Side-chain changes in an antibody Fv against a helix-turn-helix regulator

The site on this HTH-type transcriptional regulator from Eubacteriales posed a mixed chemical problem: basic side chains, small hydroxyl groups, exposed backbone and hydrophobic patches lay close together across helices and loops. A predicted interface assessment, rather than an experiment, underlay every outcome, and all structures were likewise computed.

Target sequence: MNNLKELRTERNLKQKDVALKVGITTSYYGMIESGTRVPSLAIAIKLSKCFGVSIEKIFLNTNTTRCCLKERS

Starting Fv: VH: QVQLQQPGADLVRPGVSVKLSCKASGYGSTEYPINWVKQRPGQGLEWIGMISFELLAFRLSQKFKDKATLTVDKSSSTAYMQLSSPTSEDSAVYYCARIEGEETGWVYWGQGTLVTVSA VL: DIVLTQSPASLTVSLGQRATISCRASKSYDDDDYSTMEWYQQKPGQPPKLLIYRDSILQSGIPARFSGSGSRTDFTLTINPVEADDVATYYCQQHANGRFTFGGGTKLEIK

The two are predicted to dock like this:
């Protein structure tokens, strides 16, 4: 769905640690990580800063390569 | 505070694609994804898919993967759903909806667009 | 995909009684797949209205006589006491992994 779990575990962080750094609840972070929620751009930017990787590297490989950028005409 | 505006009705000939709109307004109106829901007369609710205005992310229900195409226009704060090759089974009310906050359910709903596919 | 089975399909109760609506998921999500159950009320000609989210949290502005409970595969919406304004169809909704499923609905009627 996204790369958040890998990014977090590579850095030996718990979900609560990321949630604290981003300023959201642990529950909400867990929902984002599992793919149950797609975050706002503001939260996506904070996650990008937290991990030091682009928003595209966090979220793009999940489902955007197929439809969001295509025109269907 | 967020409002989702949908046209009330659309009369569609079979096989002629139709594009439904959902205009978001209000503070933070494009902050979270728009979900699309189908409801045939007298029937239950079916999730079609969702699309984010701000992130390059969408999801489609397996049932609708070859029927629906989701797009957004950020400049007009409008989400779209196109139905390809409509049949009478596509006659339904179509809703757009989204969450209010990070952990809520879908608090904001459009009033629905009634699509009628005539013979 | 998960199938949500609501029972009963329709329910008739007297004013002031308890109504209980069941929603069963075809499989349980594990702890890493954060899933939640939501409940919606829908009256004819209107969009659905959120009642309960995250299994048991009452939405702002919804009367306290609505409550949600359950976990894993078995969830319940309770209306107690039932009032005339509660005549509607009720839907459960589960979401996990960015996908959503609705139950088939339960029509509530008053005797």
């Amino acid at each position: 769905m996204n790369n958040l779990k890998e990014l977090r575990t590579e850095r030996n962080l718990k979900q609560k640690d990321v949630a604290l750094k981003v300023g959201i609840t642990t529950s909400y972070y867990g929902m984002i990580e599992s793919g149950t929620r797609v975050p706002s751009l503001a939260i996506a930017i904070k996650l990008s800063k937290c991990f030091g990787v682009s928003i595209e590297k966090i979220f793009l490989n999940t489902n955007t390569t197929r439809c969001c950028l295509k025109e269907r005409s | 505070q967020v409002q989702l505006q949908q046209p009330g009705a659309d009369l569609v000939r079979p096989g002629v694609s139709v594009k439904l709109s959902c205009k978001a307004s209000g503070y933070g109106s494009t902050e979270y994804p728009i979900n699309w829901v189908k409801q045939r007369p007298g029937q239950g609710l079916e999730w079609i898919g969702m699309i984010s205005f701000e992130l390059l992310a969408f999801r489609l229900s397996q049932k609708f993967k070859d029927k629906a195409t989701l797009t957004v226009d950020k400049s007009s704060s409008t989400a779209y759903m196109q139905l390809s090759s409509p049949t009478s089974e596509d006659s339904a009310v179509y809703y757009c909806a989204r969450i209010e906050g990070e952990e809520t359910g879908w608090v904001y709903w459009g009033q629905g667009t009634l699509v009628t596919v005539s013979a | 995909d998960i199938v949500l089975t609501q029972s009963p399909a329709s329910l008739t109760v007297s004013l002031g009684q308890r109504a209980t609506i069941s929603c069963r998921a075809s499989k349980s999500y594990d702890d890493d797949d954060y899933s939640t159950m939501e409940w919606y009320q829908q009256k004819p000609g209107q969009p659905p209205k959120l009642l309960i989210y995250r299994d048991s949290i009452l939405q702002s502005g919804i009367p306290a006589r609505f409550s949600g409970s359950g976990s894993r595969t078995d969830f319940t919406l309770t209306i107690n006491p039932v009032e005339a304004d509660d005549v509607a169809t009720y839907y459960c909704q589960q979401h996990a992994n960015g996908r959503f499923t609705f139950g088939g609905g339960t029509k509530l009627e008053i005797k």

Heavy- and light-chain residues carry the prefixes H: and L:, target residues carry none, and numbering is sequential along each chain. Each step was compared with the parent, the best design up to that point.

The first step, L:R54P, diminished predicted binding. In CDR-L2, L:Arg54 had hydrogen-bonded to Ser27 and rested against Met31. Proline offers neither that reach nor a donor group, although no reliable pose emerged to show the cause.

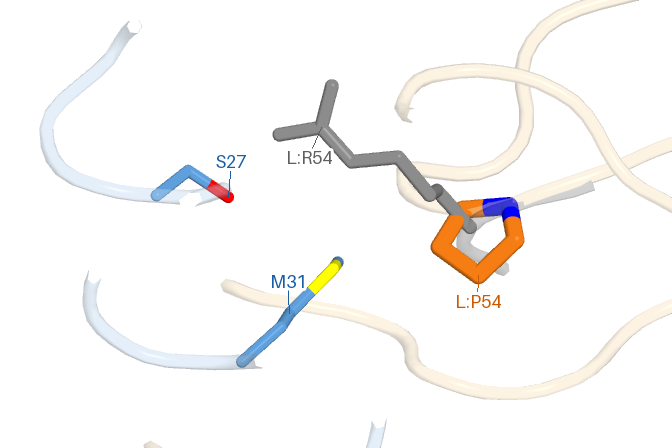
L:R54P laid onto the parent's pose near Ser27 and Met31, with the old side chain gray, the new one orange and target residues blue. Each close-up shows one of several predicted models, with close polar atoms joined by dashes; only those that persist from model to model count as bonds in the text.

After L:D32E, the model showed a large gain in affinity, and the variant became the parent. In CDR-L1, aspartate had formed a salt bridge with Lys5. The longer glutamate paired with Arg8 instead, and both packed against Gln15 and made a backbone hydrogen bond with it, despite the like charge of Glu33 nearby. Elsewhere, H:Ser52, H:Leu55 and H:Ala57 replaced H:Met50 on Val38, while L:Tyr34 and L:Arg54 lost hydrogen bonds, so the benefit may have been partly distributed.

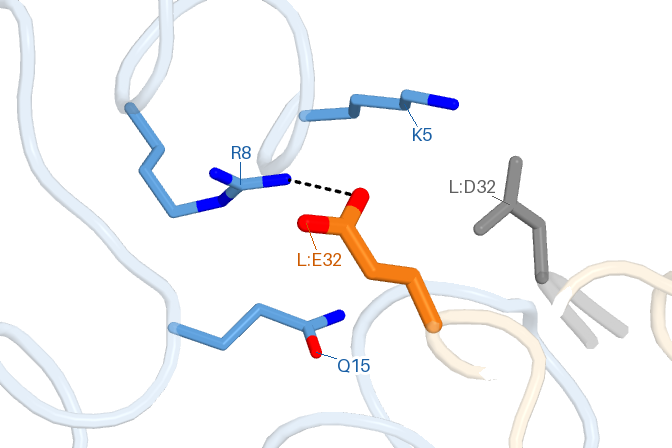
L:D32E with Lys5, Arg8 and Gln15.

Evaluating H:R59K suggested much poorer binding. H:Arg59 in CDR-H2 had lain against Met1, and the lysine variant could not be placed with confidence. Positive charge alone was apparently no substitute for the broad guanidinium group.

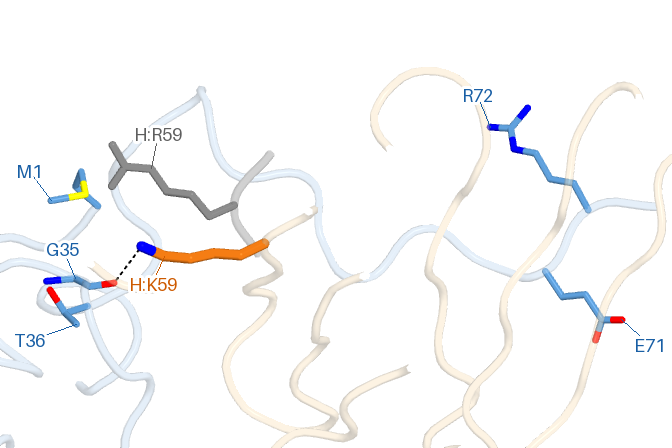
H:R59K with Met1, Gly35, Thr36, Glu71 and Arg72.

As a result of L:Y34S/L:F100A, much predicted affinity was lost. L:Tyr34 in CDR-L1 had covered Thr26, Ser27, Gly30 and Met31, and L:Phe100 in CDR-L3 had touched Thr36. Removing both rings probably stripped away packing surface, but the pose was uncertain and their contributions could not be separated.

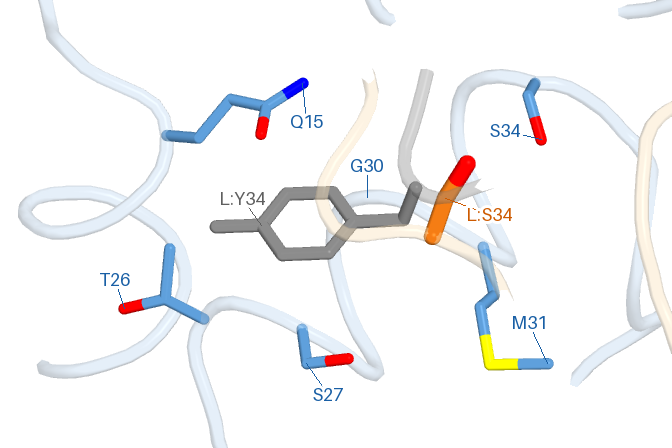
L:Y34S with Gln15, Thr26, Ser27, Gly30, Met31 and Ser34.

Mutant H:E102R had enhanced predicted binding and was carried forward. Both side chains at this CDR-H3 position packed on Tyr28, and the backbone hydrogen bond to Arg37 persisted. Arginine may suit an aromatic neighbor better than a carboxylate does, but the unchanged contacts did not explain the gain.

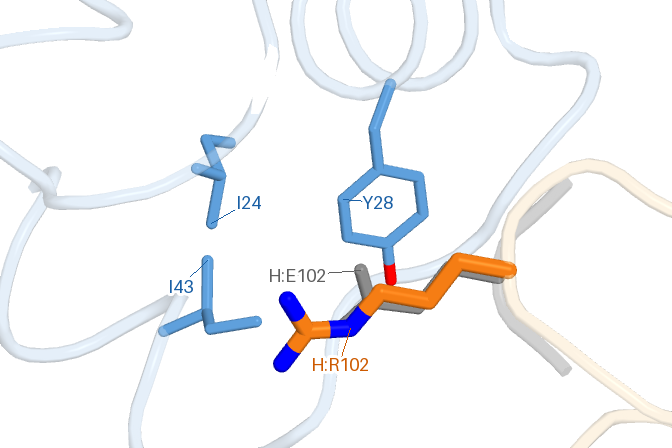
H:E102R with Ile24, Tyr28 and Ile43.

After H:E54F, computed affinity was about level with the parent, which was retained. H:Glu54 in CDR-H2 had hydrogen-bonded to the Leu41 backbone, whereas phenylalanine found no consistent partner. That bond therefore appeared dispensable.

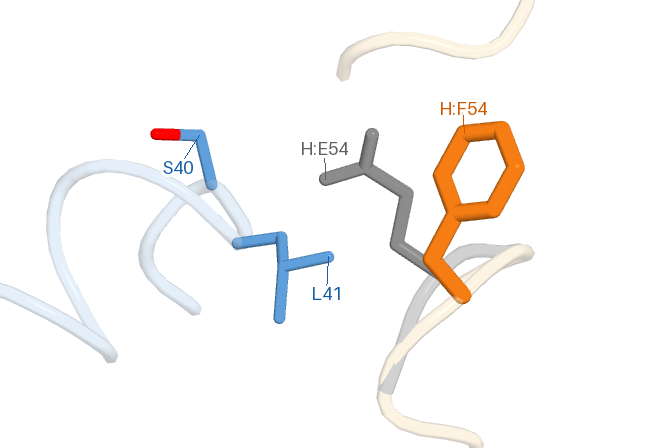
H:E54F with Ser40 and Leu41.

Modelling H:P33L/H:S52Y pointed to much poorer binding. H:Pro33 in CDR-H1 and H:Ser52 in CDR-H2 had both rested on Val38. Enlarging them together may have crowded the valine, although no dependable pose was obtained and neither change could be singled out.

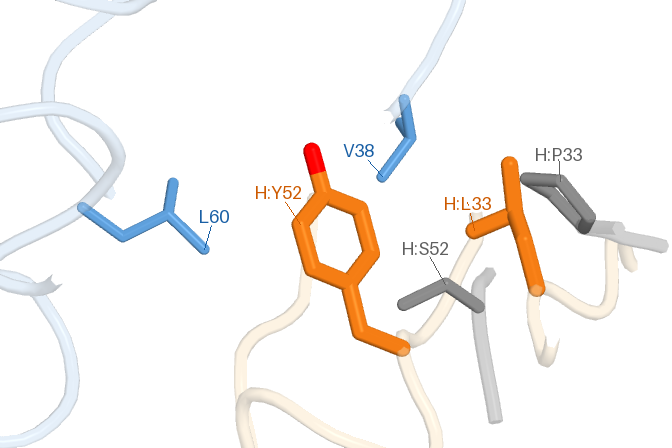
H:P33L/H:S52Y with Val38 and Leu60.

With H:P33E/H:L56G, predicted affinity was gained, and both changes entered the parent. H:Glu33 gave up proline's packing on Val38 and only grazed Thr36, Arg37 and Val38. In CDR-H2, H:Leu56 had brushed Cys67 and Cys68, while glycine made no lasting contact. An acid near Arg37 or a more flexible loop might have helped, but the contacts supported no clear explanation or division of credit.

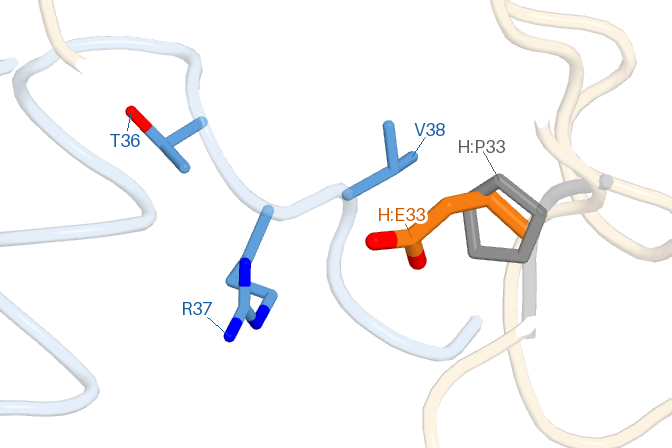
H:P33E with Thr36, Arg37 and Val38.

Mutant L:F100L showed diminished binding in the model. The smaller leucine lost the ring's contact with Thr36, and the pose shifted. New contacts, including a salt bridge from L:Asp33 to Lys5, did not compensate, suggesting that phenylalanine helped seat the Fv.

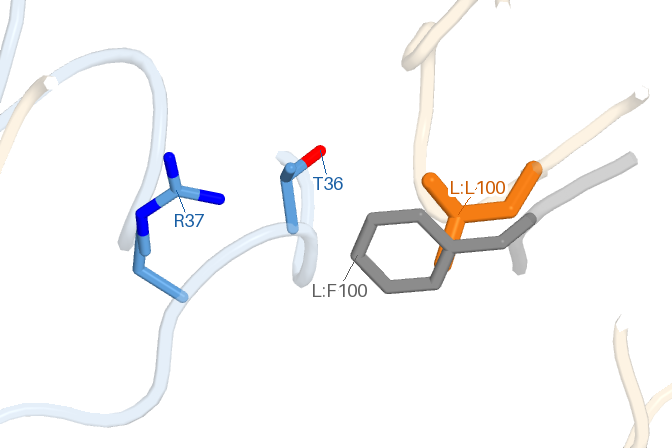
L:F100L with Thr36 and Arg37.

After H:R59D, a large loss in affinity was predicted. H:Arg59 now packed on Gly35 in the parent, whereas the short aspartate scarcely reached Met1. Together with the lysine result, this implied a need for arginine's length and shape, beyond its charge.

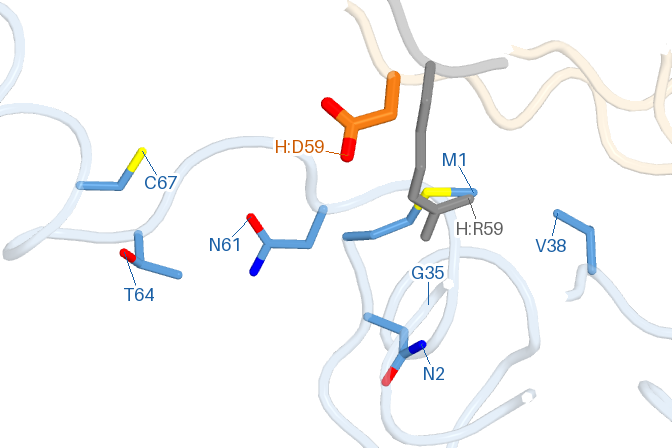
H:R59D with Met1, Asn2, Gly35, Val38, Asn61, Thr64 and Cys67.

The calculation for H:S52V indicated much poorer binding. Serine had fitted against Val38, but the valine variant yielded no trustworthy pose. Although valine is the more hydrophobic partner, its branched side chain may have been too wide.

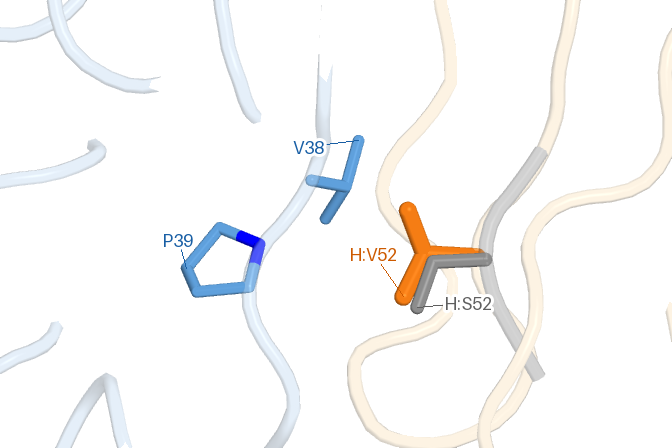
H:S52V laid onto the parent's pose near Val38 and Pro39.

As a result of H:E103M, predicted affinity fell sharply. The H:Glu103 carboxylate in CDR-H3 had accepted hydrogen bonds from Thr25 and Ser27; methionine lost these and only skimmed Arg37. H:Arg102 and H:Thr104 also lost their backbone bonds to Arg37, which engaged H:Gly101 and H:Glu33 instead. The glutamate thus seemed to hold the loop in register.

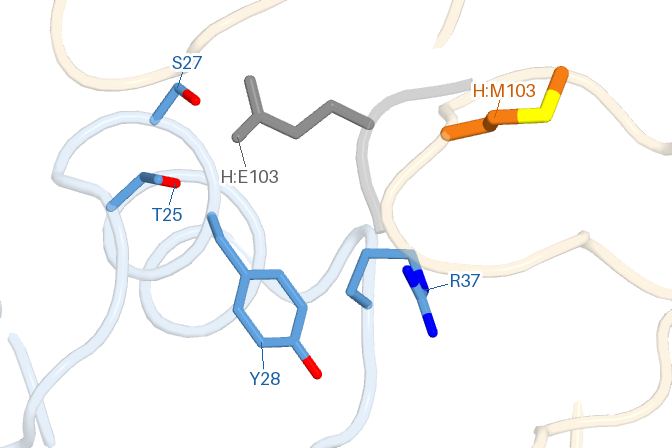
H:E103M with Thr25, Ser27, Tyr28 and Arg37.

Mutant L:G98P roughly preserved predicted binding and was not adopted. L:Gly98 in CDR-L3 had shared a backbone hydrogen bond with Ser34, whereas proline, which lacks an amide hydrogen, had no stable contact. L:His95 traded packing on Thr36 for a hydrogen bond to Arg37, possibly offsetting the loss.

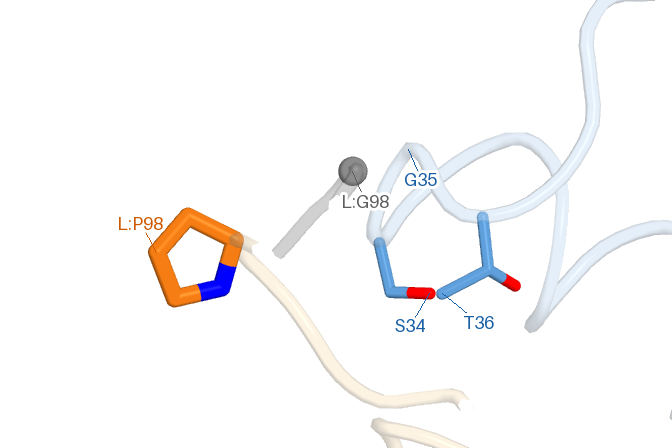
L:G98P with Ser34, Gly35 and Thr36.

After L:E32T, modelled affinity was near parity, and the parent stayed. Threonine kept the packing and backbone bond with Gln15, while shedding both the Arg8 salt bridge and the like-charge approach to Glu33. These electrostatic effects may have cancelled. The Gln15 contacts, which aspartate had lacked, were the feature shared by the two favored residues.

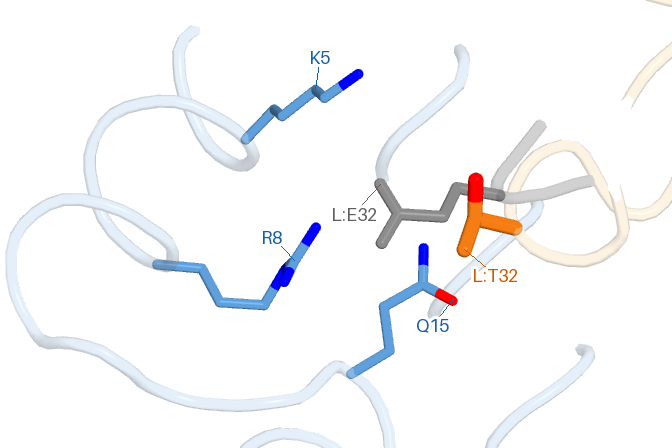
L:E32T with Lys5, Arg8 and Gln15.

Assessment of H:R102W suggested much poorer binding. Tryptophan retained the Tyr28 packing and the backbone bond to Arg37, and also reached Ser40, so the contacts did not account for the loss. A rigid, bulky ring may fit here less well than a flexible chain.

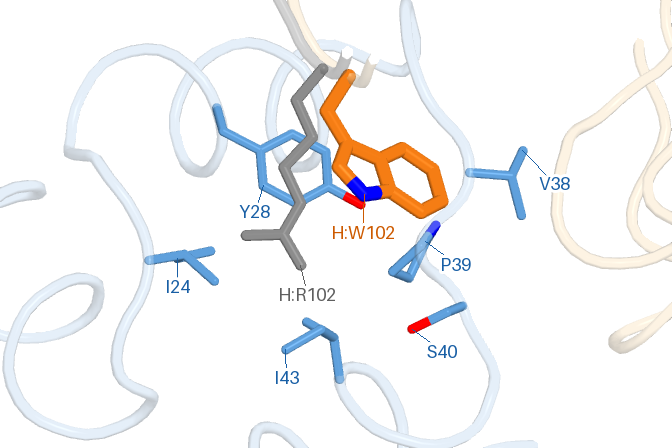
H:R102W with Ile24, Tyr28, Val38, Pro39, Ser40 and Ile43.

With H:S52T, predicted affinity was lost by a wide margin. Threonine kept a hydroxyl and still touched Val38, but H:Leu55 came away from Leu41, while H:Ala57 and H:Arg59 picked up contacts with Val38 and Met1. As with valine, branching seemed to disturb a close fit.

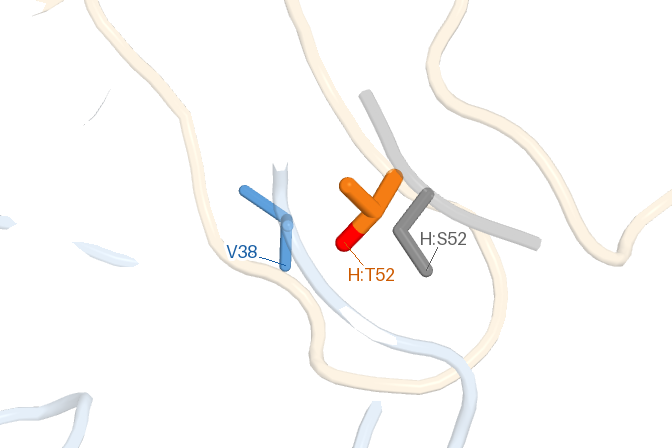
H:S52T with Val38.

The best design overall combined L:D32E/H:E102R/H:P33E/H:L56G. Its interface was modelled with confidence, and its predicted binding was far better than that of the starting Fv.

Final Fv: VH: QVQLQQPGADLVRPGVSVKLSCKASGYGSTEYEINWVKQRPGQGLEWIGMISFELGAFRLSQKFKDKATLTVDKSSSTAYMQLSSPTSEDSAVYYCARIEGRETGWVYWGQGTLVTVSA VL: DIVLTQSPASLTVSLGQRATISCRASKSYDDEDYSTMEWYQQKPGQPPKLLIYRDSILQSGIPARFSGSGSRTDFTLTINPVEADDVATYYCQQHANGRFTFGGGTKLEIK

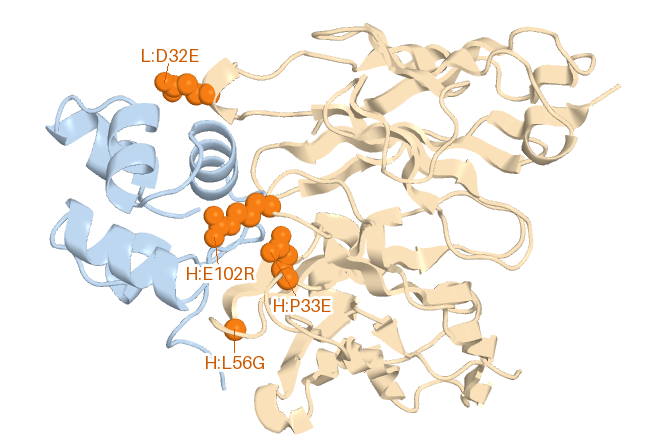
The final complex, with the target pale blue, the Fv pale orange and side chains that differ from the start as orange spheres.

For this target, the predictions favored a hydrogen-bond acceptor, H:Glu103, at Thr25 and Ser27, with the neighboring CDR-H3 backbone engaging Arg37. They favored arginine both at H:102 against Tyr28 and at H:59 near Gly35, a small unbranched serine at H:52 against Val38, and glutamate or threonine at L:32 beside Gln15. Aromatic packing by L:Phe100 on Thr36 was preferred, while L:Tyr34 and the H:Glu33/H:Gly56 pair were supported only by combined changes. H:Leu55 supplied hydrophobic contact with Val38, Pro39 and Leu41 but was never varied, and H:54 and L:98 tolerated the substitutions tried. The predictions argued against branching at H:52, tryptophan at H:102, methionine at H:103, lysine or aspartate at H:59, leucine at L:100 and proline at L:54.